Engineer: The target is an anti-anti-sigma factor from Actinopolymorpha, or possibly one domain of it, with this sequence: MAATALLHDQVIVNLTEDLLAEGTADLRWQLHDLVLAGSRQIIVDVSAVDRVSSTAVAALLTAHRACRARGGGVVIRRPSRRTLDLLHHTGLHRILEVEENP

The starting binder is an antibody Fv: VH: QVQLVQSGAELKKPGASVKLSCKASGYTFTDDEMSWVKQATGQGLEWIGEILPMFSLIYYNEKFKGRATLTADKSTSTAYMELRSLRSEDSAVYFCARDKQAVGMDIWGTGTTVTVSS VL: DIQMTQSPSSLSASVGDRVTITCKASDHIRKSLAWYQQKPGQAPRLLISGASKLQTGVPSRFSGSGTGKDYTLTISSLQPEDFATYYCQQSRDDPYTFGGGTKVEIK

The predicted pose of the binder on its target:
Amino acid sequence: MAATALLHDQVIVNLTEDLLAEGTADLRWQLHDLVLAGSRQIIVDVSAVDRVSSTAVAALLTAHRACRARGGGVVIRRPSRRTLDLLHHTGLHRILEVEENP
Amino acid sequence: QVQLVQSGAELKKPGASVKLSCKASGYTFTDDEMSWVKQATGQGLEWIGEILPMFSLIYYNEKFKGRATLTADKSTSTAYMELRSLRSEDSAVYFCARDKQAVGMDIWGTGTTVTVSS
Amino acid sequence: DIQMTQSPSSLSASVGDRVTITCKASDHIRKSLAWYQQKPGQAPRLLISGASKLQTGVPSRFSGSGTGKDYTLTISSLQPEDFATYYCQQSRDDPYTFGGGTKVEIK
């Protein structure tokens, strides 16, 4: 939309159960739109969900790669213990920045 | 159509092991998690654990950790649950279930009956 | 572990009755609660997710509500096919846990 033509260096996405209710398509579209709007860093606040599925992680990584082209990336904010465990188990905490208590 | 086809009934002696299979079809196996649930005859439901096939990451209910092993074969879209050192209280129906984020266990296998008797 | 206390453990009802089943969690579960129906010899069937979200193909006589620790499944007008056992299940924290079940029987 024309109002999003304003460049946002940093934007926040709140990951909610409603956003994910029909799968990850809405999340992917939202992340894609933010990248196209010029976002350098996308902060995904996951404090409202107990876990992050495999397909949601894949969507975050895709957005992260797109943001890296501008020197930025995706930040995971306030992960649950289960989400943090997933990130550490997979080594993804070294790729995605993690903010436990911003 | 999404299906979970489980292996056939098992009769085992105490101390033996059993390995149950759950073959998925009709969806991308690595997109969702697979849970295993125990139901002893006439009893409620008990979560054993789940596997995230994309990452080969496994979460166990502590009650079953050390005796249960969850694995998945991505090439055949099949999840496995092995239970070792079987006891009579392990006699139950064991279900696999697709566990979708924000939804729950929306597709269940038909269950595999395991009977442990001396 | 989060314990789920489901009540009643059984009830008898007639076709057309309004039926209410409750689940109480030992800690706040943020509506991370599902309801399942199970008939003898069958796998459970997911009815409601997120405490109140009706699954596709589930009749509208089923509804769920609640927040915090207290959750309710309601069947507004019981039908013959609804005689089954019902389970709640929390997915807020590991291990996922089920309520003890509520058997709904013909009066």

Where does it sit?

Analyst: Numbering each chain sequentially, it covers the target's loop from Ser47 to Ser53 and helical stretches around Leu20, Val57 and Leu86. All structures and binding outcomes here are computed predictions, not measurements. Each mutant is compared with the reference, the best design so far.

Engineer: Suppose VL Arg30Phe were present. Would the Fv be a poorer binder?

Analyst: Yes, it is predicted to be poorer. In CDR-L1, Arg30 forms a salt bridge with target Asp50, lies against Ala48 and hydrogen-bonds to the backbone of Ser47 and Ala48. Phenylalanine offers neither charge nor hydrogen bonds, which may be why no reliable pose emerges.

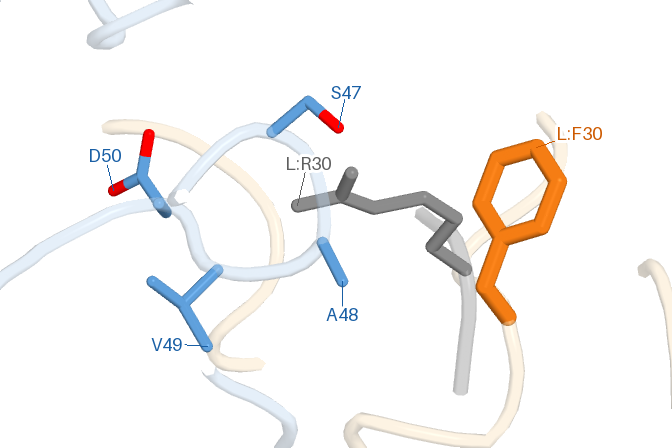
VL Arg30Phe beside target Ser47, Ala48 and Asp50, with the old side chain gray, the new one orange and target residues blue. Dashes in these pictures mark polar contacts in a single prediction; the text goes by what most predictions agree on, which may be fewer bonds.

Engineer: Does VL Arg92Glu reduce affinity?

Analyst: Yes, predicted affinity drops sharply. Arg92, in CDR-L3, also rests against target Asp50 and pairs with its charge. The mutant's placement is uncertain, but glutamate would presumably turn attraction into repulsion.

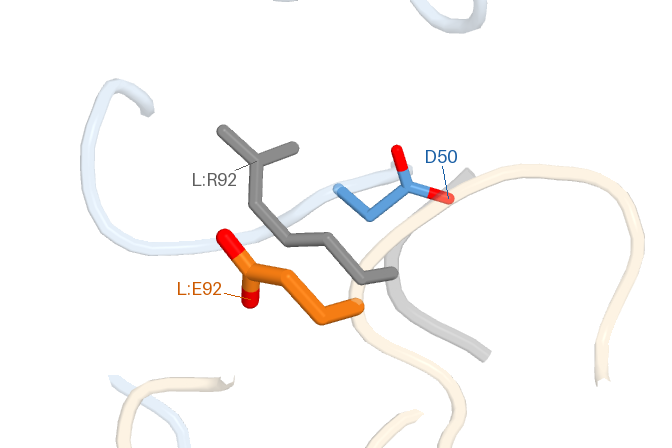
VL Arg92Glu with target Asp50.

Engineer: Is binding diminished in the VH Tyr59Asn mutant?

Analyst: Yes, greatly, in the prediction. This CDR-H2 tyrosine lies along target Arg82 and hydrogen-bonds to its backbone. Asparagine is probably too short to do both, and the complex cannot be modelled with confidence.

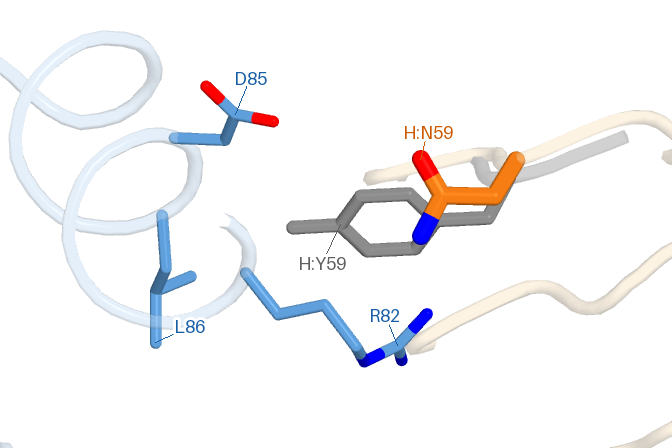
VH Tyr59Asn with target Arg82, Asp85 and Leu86.

Engineer: Does VL Asp94Asn improve binding?

Analyst: No, predicted binding is much worse. Asp94, in CDR-L3, makes a salt bridge with target Arg82. There is no dependable pose to inspect, but asparagine is nearly the same shape, so the lost charge is the likely cause.

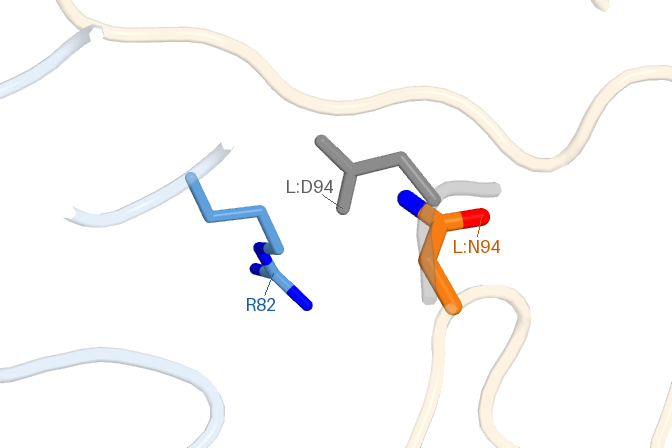
VL Asp94Asn with target Arg82.

Engineer: How does VH Glu50Gly compare with the reference?

Analyst: Its predicted affinity falls far short. From CDR-H2, Glu50 bridges to target Arg51 and Arg82. Glycine removes that charge and may loosen the backbone, and the Fv finds no convincing position.

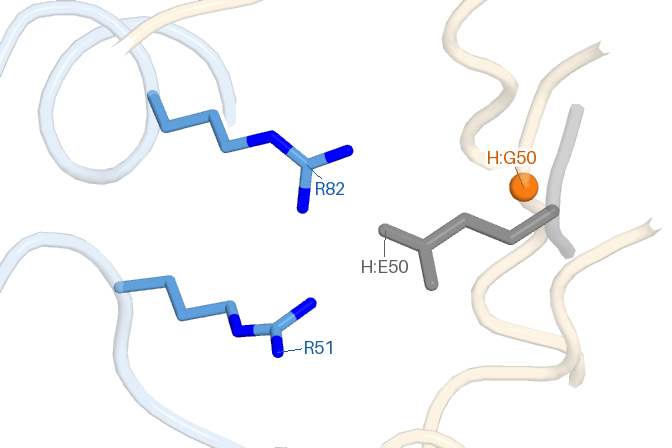
VH Glu50Gly with target Arg51 and Arg82.

Engineer: Suppose we had VH Leu52Glu. Would binding be poorer?

Analyst: Yes, it is expected to be far poorer. Leu52, in CDR-H2, only grazes target Ser54, Arg82 and Leu86, and the mutant has no trustworthy pose. Burying a charge beside Leu86 may cost more than the nearby arginine can repay.

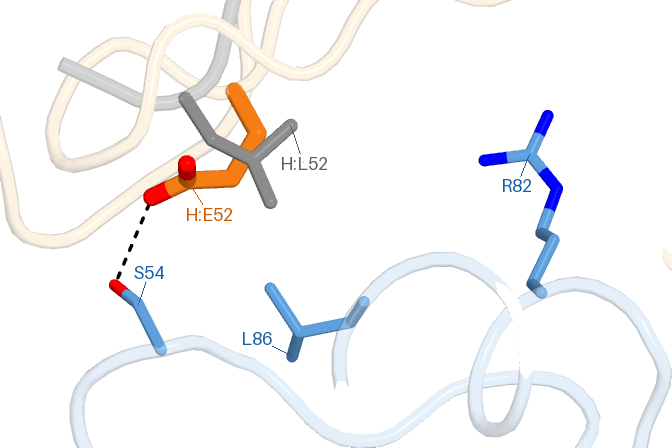
VH Leu52Glu with target Ser54, Arg82 and Leu86.

Engineer: Does VH Leu57Phe reduce affinity?

Analyst: No, predicted affinity rises, and this becomes the reference. The CDR-H2 leucine touches target Leu86 and His89. Phenylalanine keeps both and reaches Asp85, plausibly covering the helix more fully. VH Leu52 also settles against Leu86, and VH Gln101 against Arg51.

The gain comes despite losses around target Asp50: the VL Arg30 salt bridge, the VL Ser32 hydrogen bond and the VL Arg92 packing all go, while the like-charged VL Asp93 moves close.

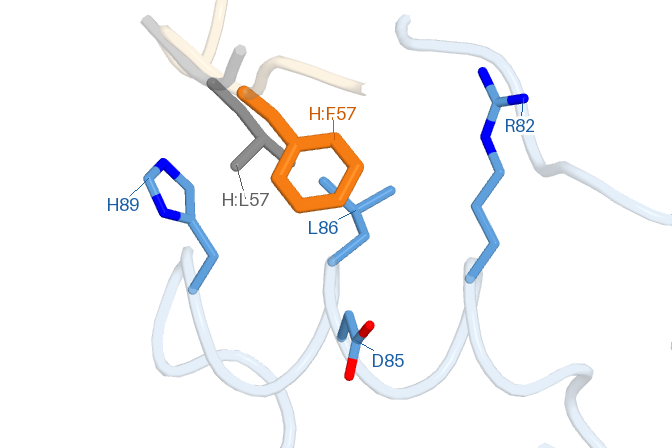
VH Leu57Phe with target Asp85, Leu86 and His89.

Engineer: Is binding diminished with VL Asp93Ser?

Analyst: Yes, the computed loss is large, and no clear pose remains. Removing an acid near target Asp50 might be expected to relieve repulsion, so the contacts don't explain this. Perhaps Asp93 helps shape CDR-L3.

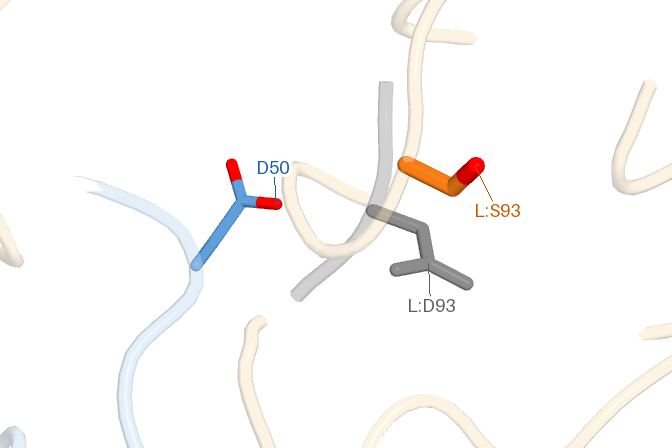
VL Asp93Ser with target Asp50.

Engineer: Does VH Gln101Thr improve binding?

Analyst: Yes, by prediction, so it joins VH Leu57Phe in the reference. In CDR-H3, Gln101 touches target Leu20, Arg51, Val52 and Ser53, with hydrogen bonds to Ser53 and the Arg51 backbone. Threonine gives up those bonds and the Val52 contact but keeps the other packing.

The shorter side chain may let the Fv seat better: VH Glu33 now hydrogen-bonds to target Ser54, VH Met54 meets Thr55, and VL Asp93 no longer crowds Asp50. That seems to outweigh further lost hydrogen bonds, from the VH Phe55 backbone to His89 and from VL Ser32 to Glu17.

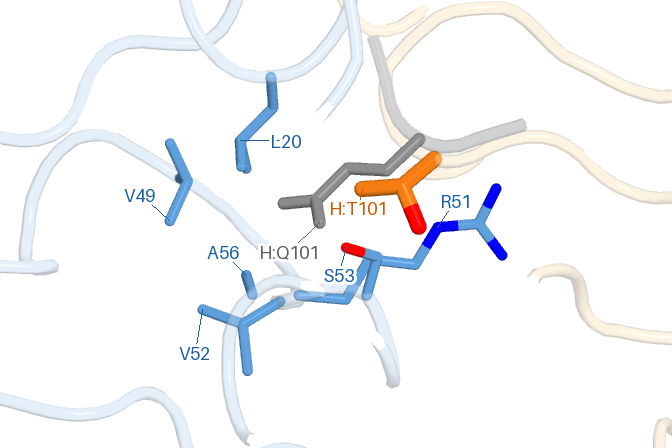
VH Gln101Thr with target Leu20, Arg51, Val52 and Ser53.

Engineer: How does VL Tyr96Phe compare?

Analyst: It outperforms the reference in predicted binding and is carried forward. The CDR-L3 tyrosine hydrogen-bonds to target Arg51 and Arg82 and leans on Arg51. Without the hydroxyl, the ring lies against both arginines. Those hydrogen bonds may not have repaid the cost of burying a polar group.

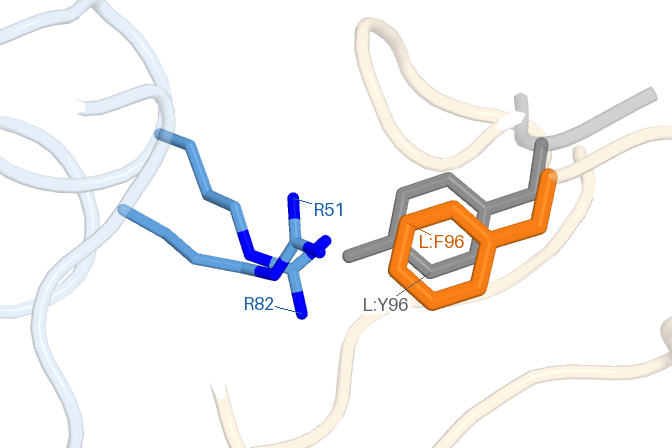
VL Tyr96Phe with target Arg51 and Arg82.

Engineer: Suppose VL Arg30Tyr were added. Would that make a poorer binder?

Analyst: Yes, a poorer one in the model. In this reference, Arg30 again bridges to target Asp50, besides contacting Ser47 and Ala48. Tyrosine holds no lasting contact. VL Ser32 switches from Asp50 to Glu17, VL Arg92 loses its salt bridge, and VL Asp93 approaches Asp50. As with phenylalanine, a ring seems no substitute for the charge.

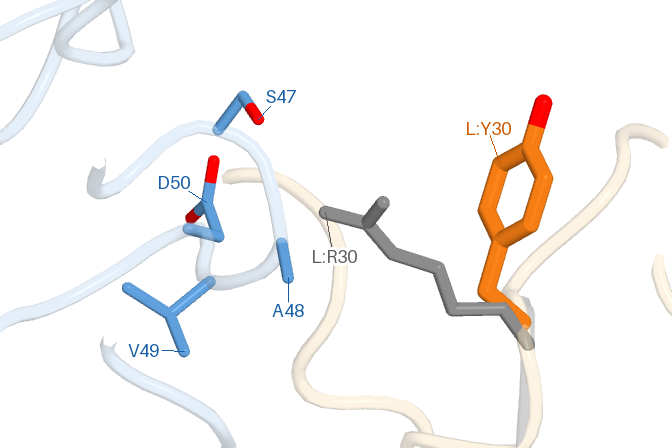
VL Arg30Tyr with target Ser47, Ala48 and Asp50.

Engineer: Does VH Tyr59Trp reduce affinity?

Analyst: Yes, computed affinity decreases. Tryptophan loses the hydrogen bond to the target Arg82 backbone and only brushes Arg82 and Asp85. VH Phe55 also slips off Leu86, and new packing by VH Thr101 and VL Arg92 does not compensate. Given the asparagine result, tyrosine's particular reach and hydroxyl appear to matter.

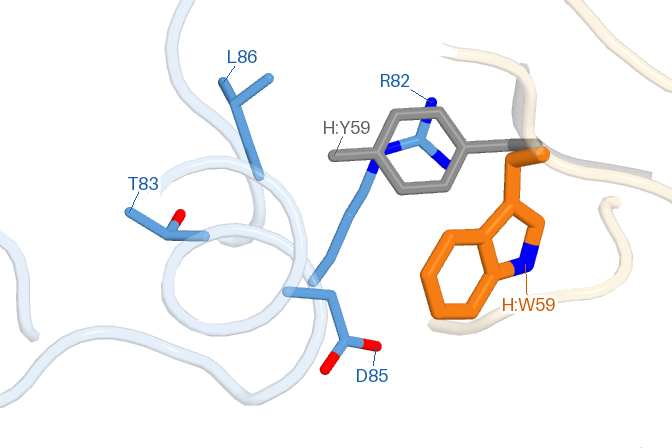
VH Tyr59Trp with target Arg82 and Asp85.

Engineer: Is binding diminished with VL Arg92Lys?

Analyst: No, predicted binding is about the same, and the reference stays. Lysine keeps the salt bridge to target Asp50 and rests against it, while VL Arg30 gains a hydrogen bond to the Ala48 backbone. Set beside the glutamate mutant, this suggests positive charge is what counts.

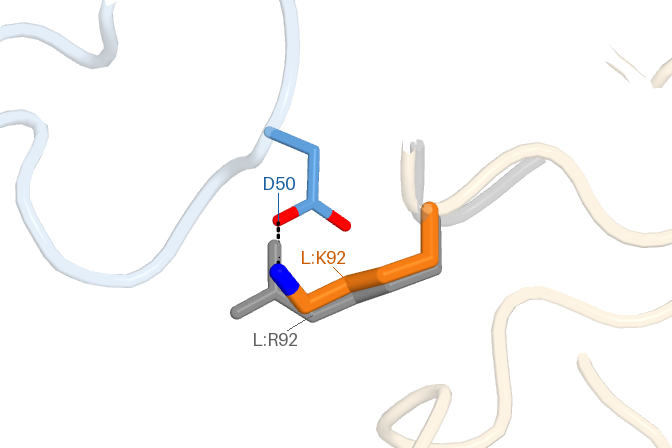
VL Arg92Lys with target Asp50.

Engineer: Does VH Ala102Met improve binding?

Analyst: No, it is predicted to be much worse. This CDR-H3 alanine nestles against target Glu17, Leu20 and Ala21. Methionine keeps Glu17 but trades the others for Arg51, as though too long for the space. VL Arg30 also leaves Ala48, although VH Phe55 and VL Arg92 gain some packing.

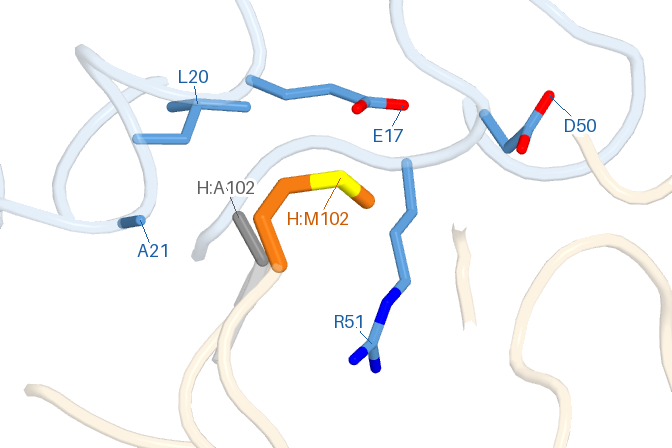
VH Ala102Met with target Glu17, Leu20, Ala21 and Arg51.

Engineer: How does VH Phe55Asn compare?

Analyst: Its modelled binding falls far below the reference. Phe55, in CDR-H2, fills a largely hydrophobic patch formed by target Ser54, Val57, Leu86 and Thr90. Of these, asparagine touches only Thr90. A hydrogen bond from its backbone to His89 apparently cannot replace the buried ring.

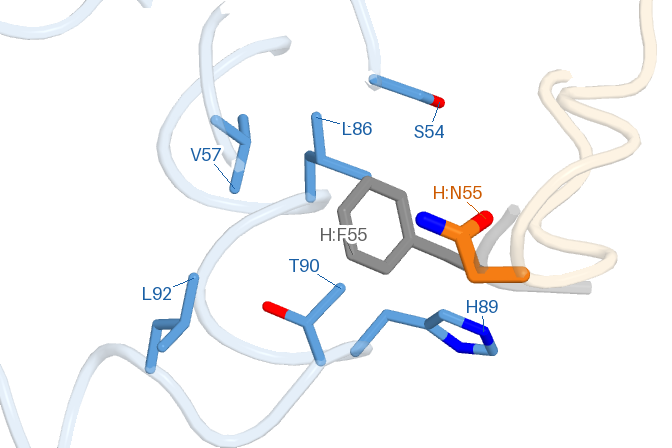
VH Phe55Asn with target Ser54, Val57, Leu86, His89 and Thr90.

Engineer: Suppose it were VH Phe55Ser. Would that be a poorer binder?

Analyst: Yes, far poorer by prediction. Serine merely skims target Leu86, His89 and Thr90. Both small polar replacements leave the patch mostly uncovered, which points to a need for hydrophobic bulk.

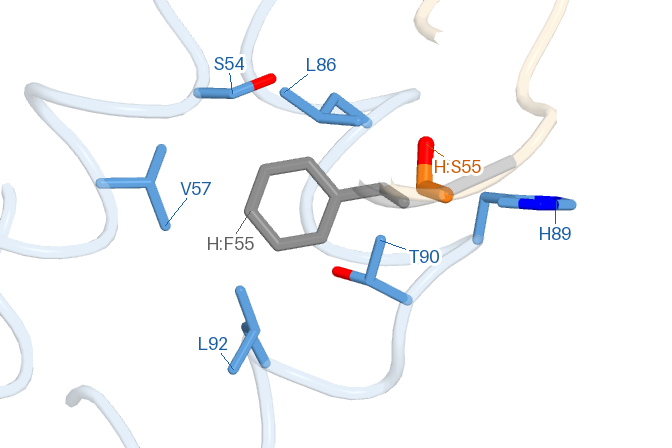
VH Phe55Ser with target Val57, Leu86, His89 and Thr90.

Engineer: Does VH Glu50Thr reduce affinity?

Analyst: Yes, expected affinity decreases. Glu50 now pairs only with target Arg82. Threonine makes no persistent contact, and VL Arg30 comes away from Ala48. As with glycine, the missing negative charge is the likely reason.

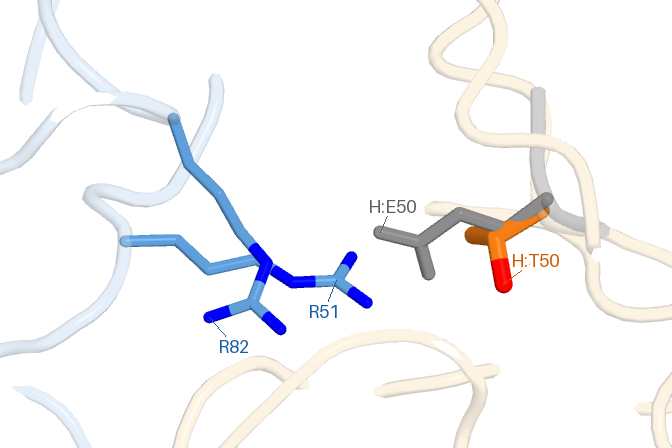
VH Glu50Thr with target Arg51 and Arg82.

Engineer: Which design is best overall?

Analyst: The one with VH Leu57Phe/Gln101Thr and VL Tyr96Phe. It is predicted to bind far better than the start, with a confidently modelled interface. Its sequence is: VH: QVQLVQSGAELKKPGASVKLSCKASGYTFTDDEMSWVKQATGQGLEWIGEILPMFSFIYYNEKFKGRATLTADKSTSTAYMELRSLRSEDSAVYFCARDKTAVGMDIWGTGTTVTVSS VL: DIQMTQSPSSLSASVGDRVTITCKASDHIRKSLAWYQQKPGQAPRLLISGASKLQTGVPSRFSGSGTGKDYTLTISSLQPEDFATYYCQQSRDDPFTFGGGTKVEIK

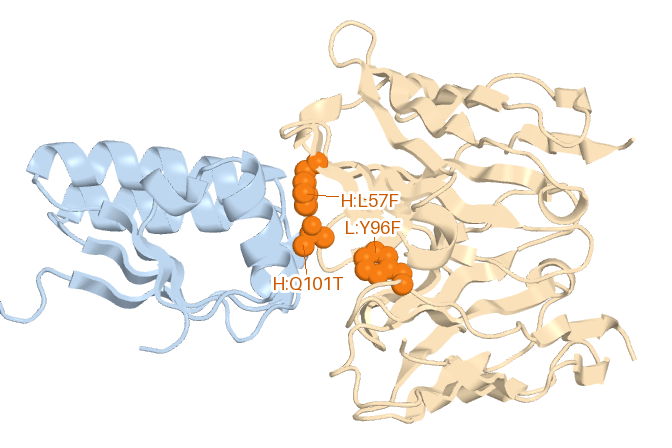
The whole final complex, with the target pale blue, the binder pale orange and the side chains that differ from the start as orange spheres.

Engineer: What does this target want from a binder?

Analyst: The predictions favor matched charges alongside a hydrophobic patch. Target Asp50 calls for positive partners: arginine at VL 30, and arginine or lysine at VL 92. Target Arg82 calls for the acids VH Glu50 and VL Asp94, with VH Tyr59 bonding to its backbone and VL Phe96 lying against it and Arg51.

Around target Leu86, they favor phenylalanine at VH 55 and 57, supported by VH Leu52. Near target Leu20, they favor compact side chains, VH Thr101 and Ala102.

They argue against neutralizing or reversing those charges, putting small polar residues at VH 55 or an acid at VH 52, and adding bulk at VH 59 or 102. VL Asp93 also seems best kept, though its contacts do not show why.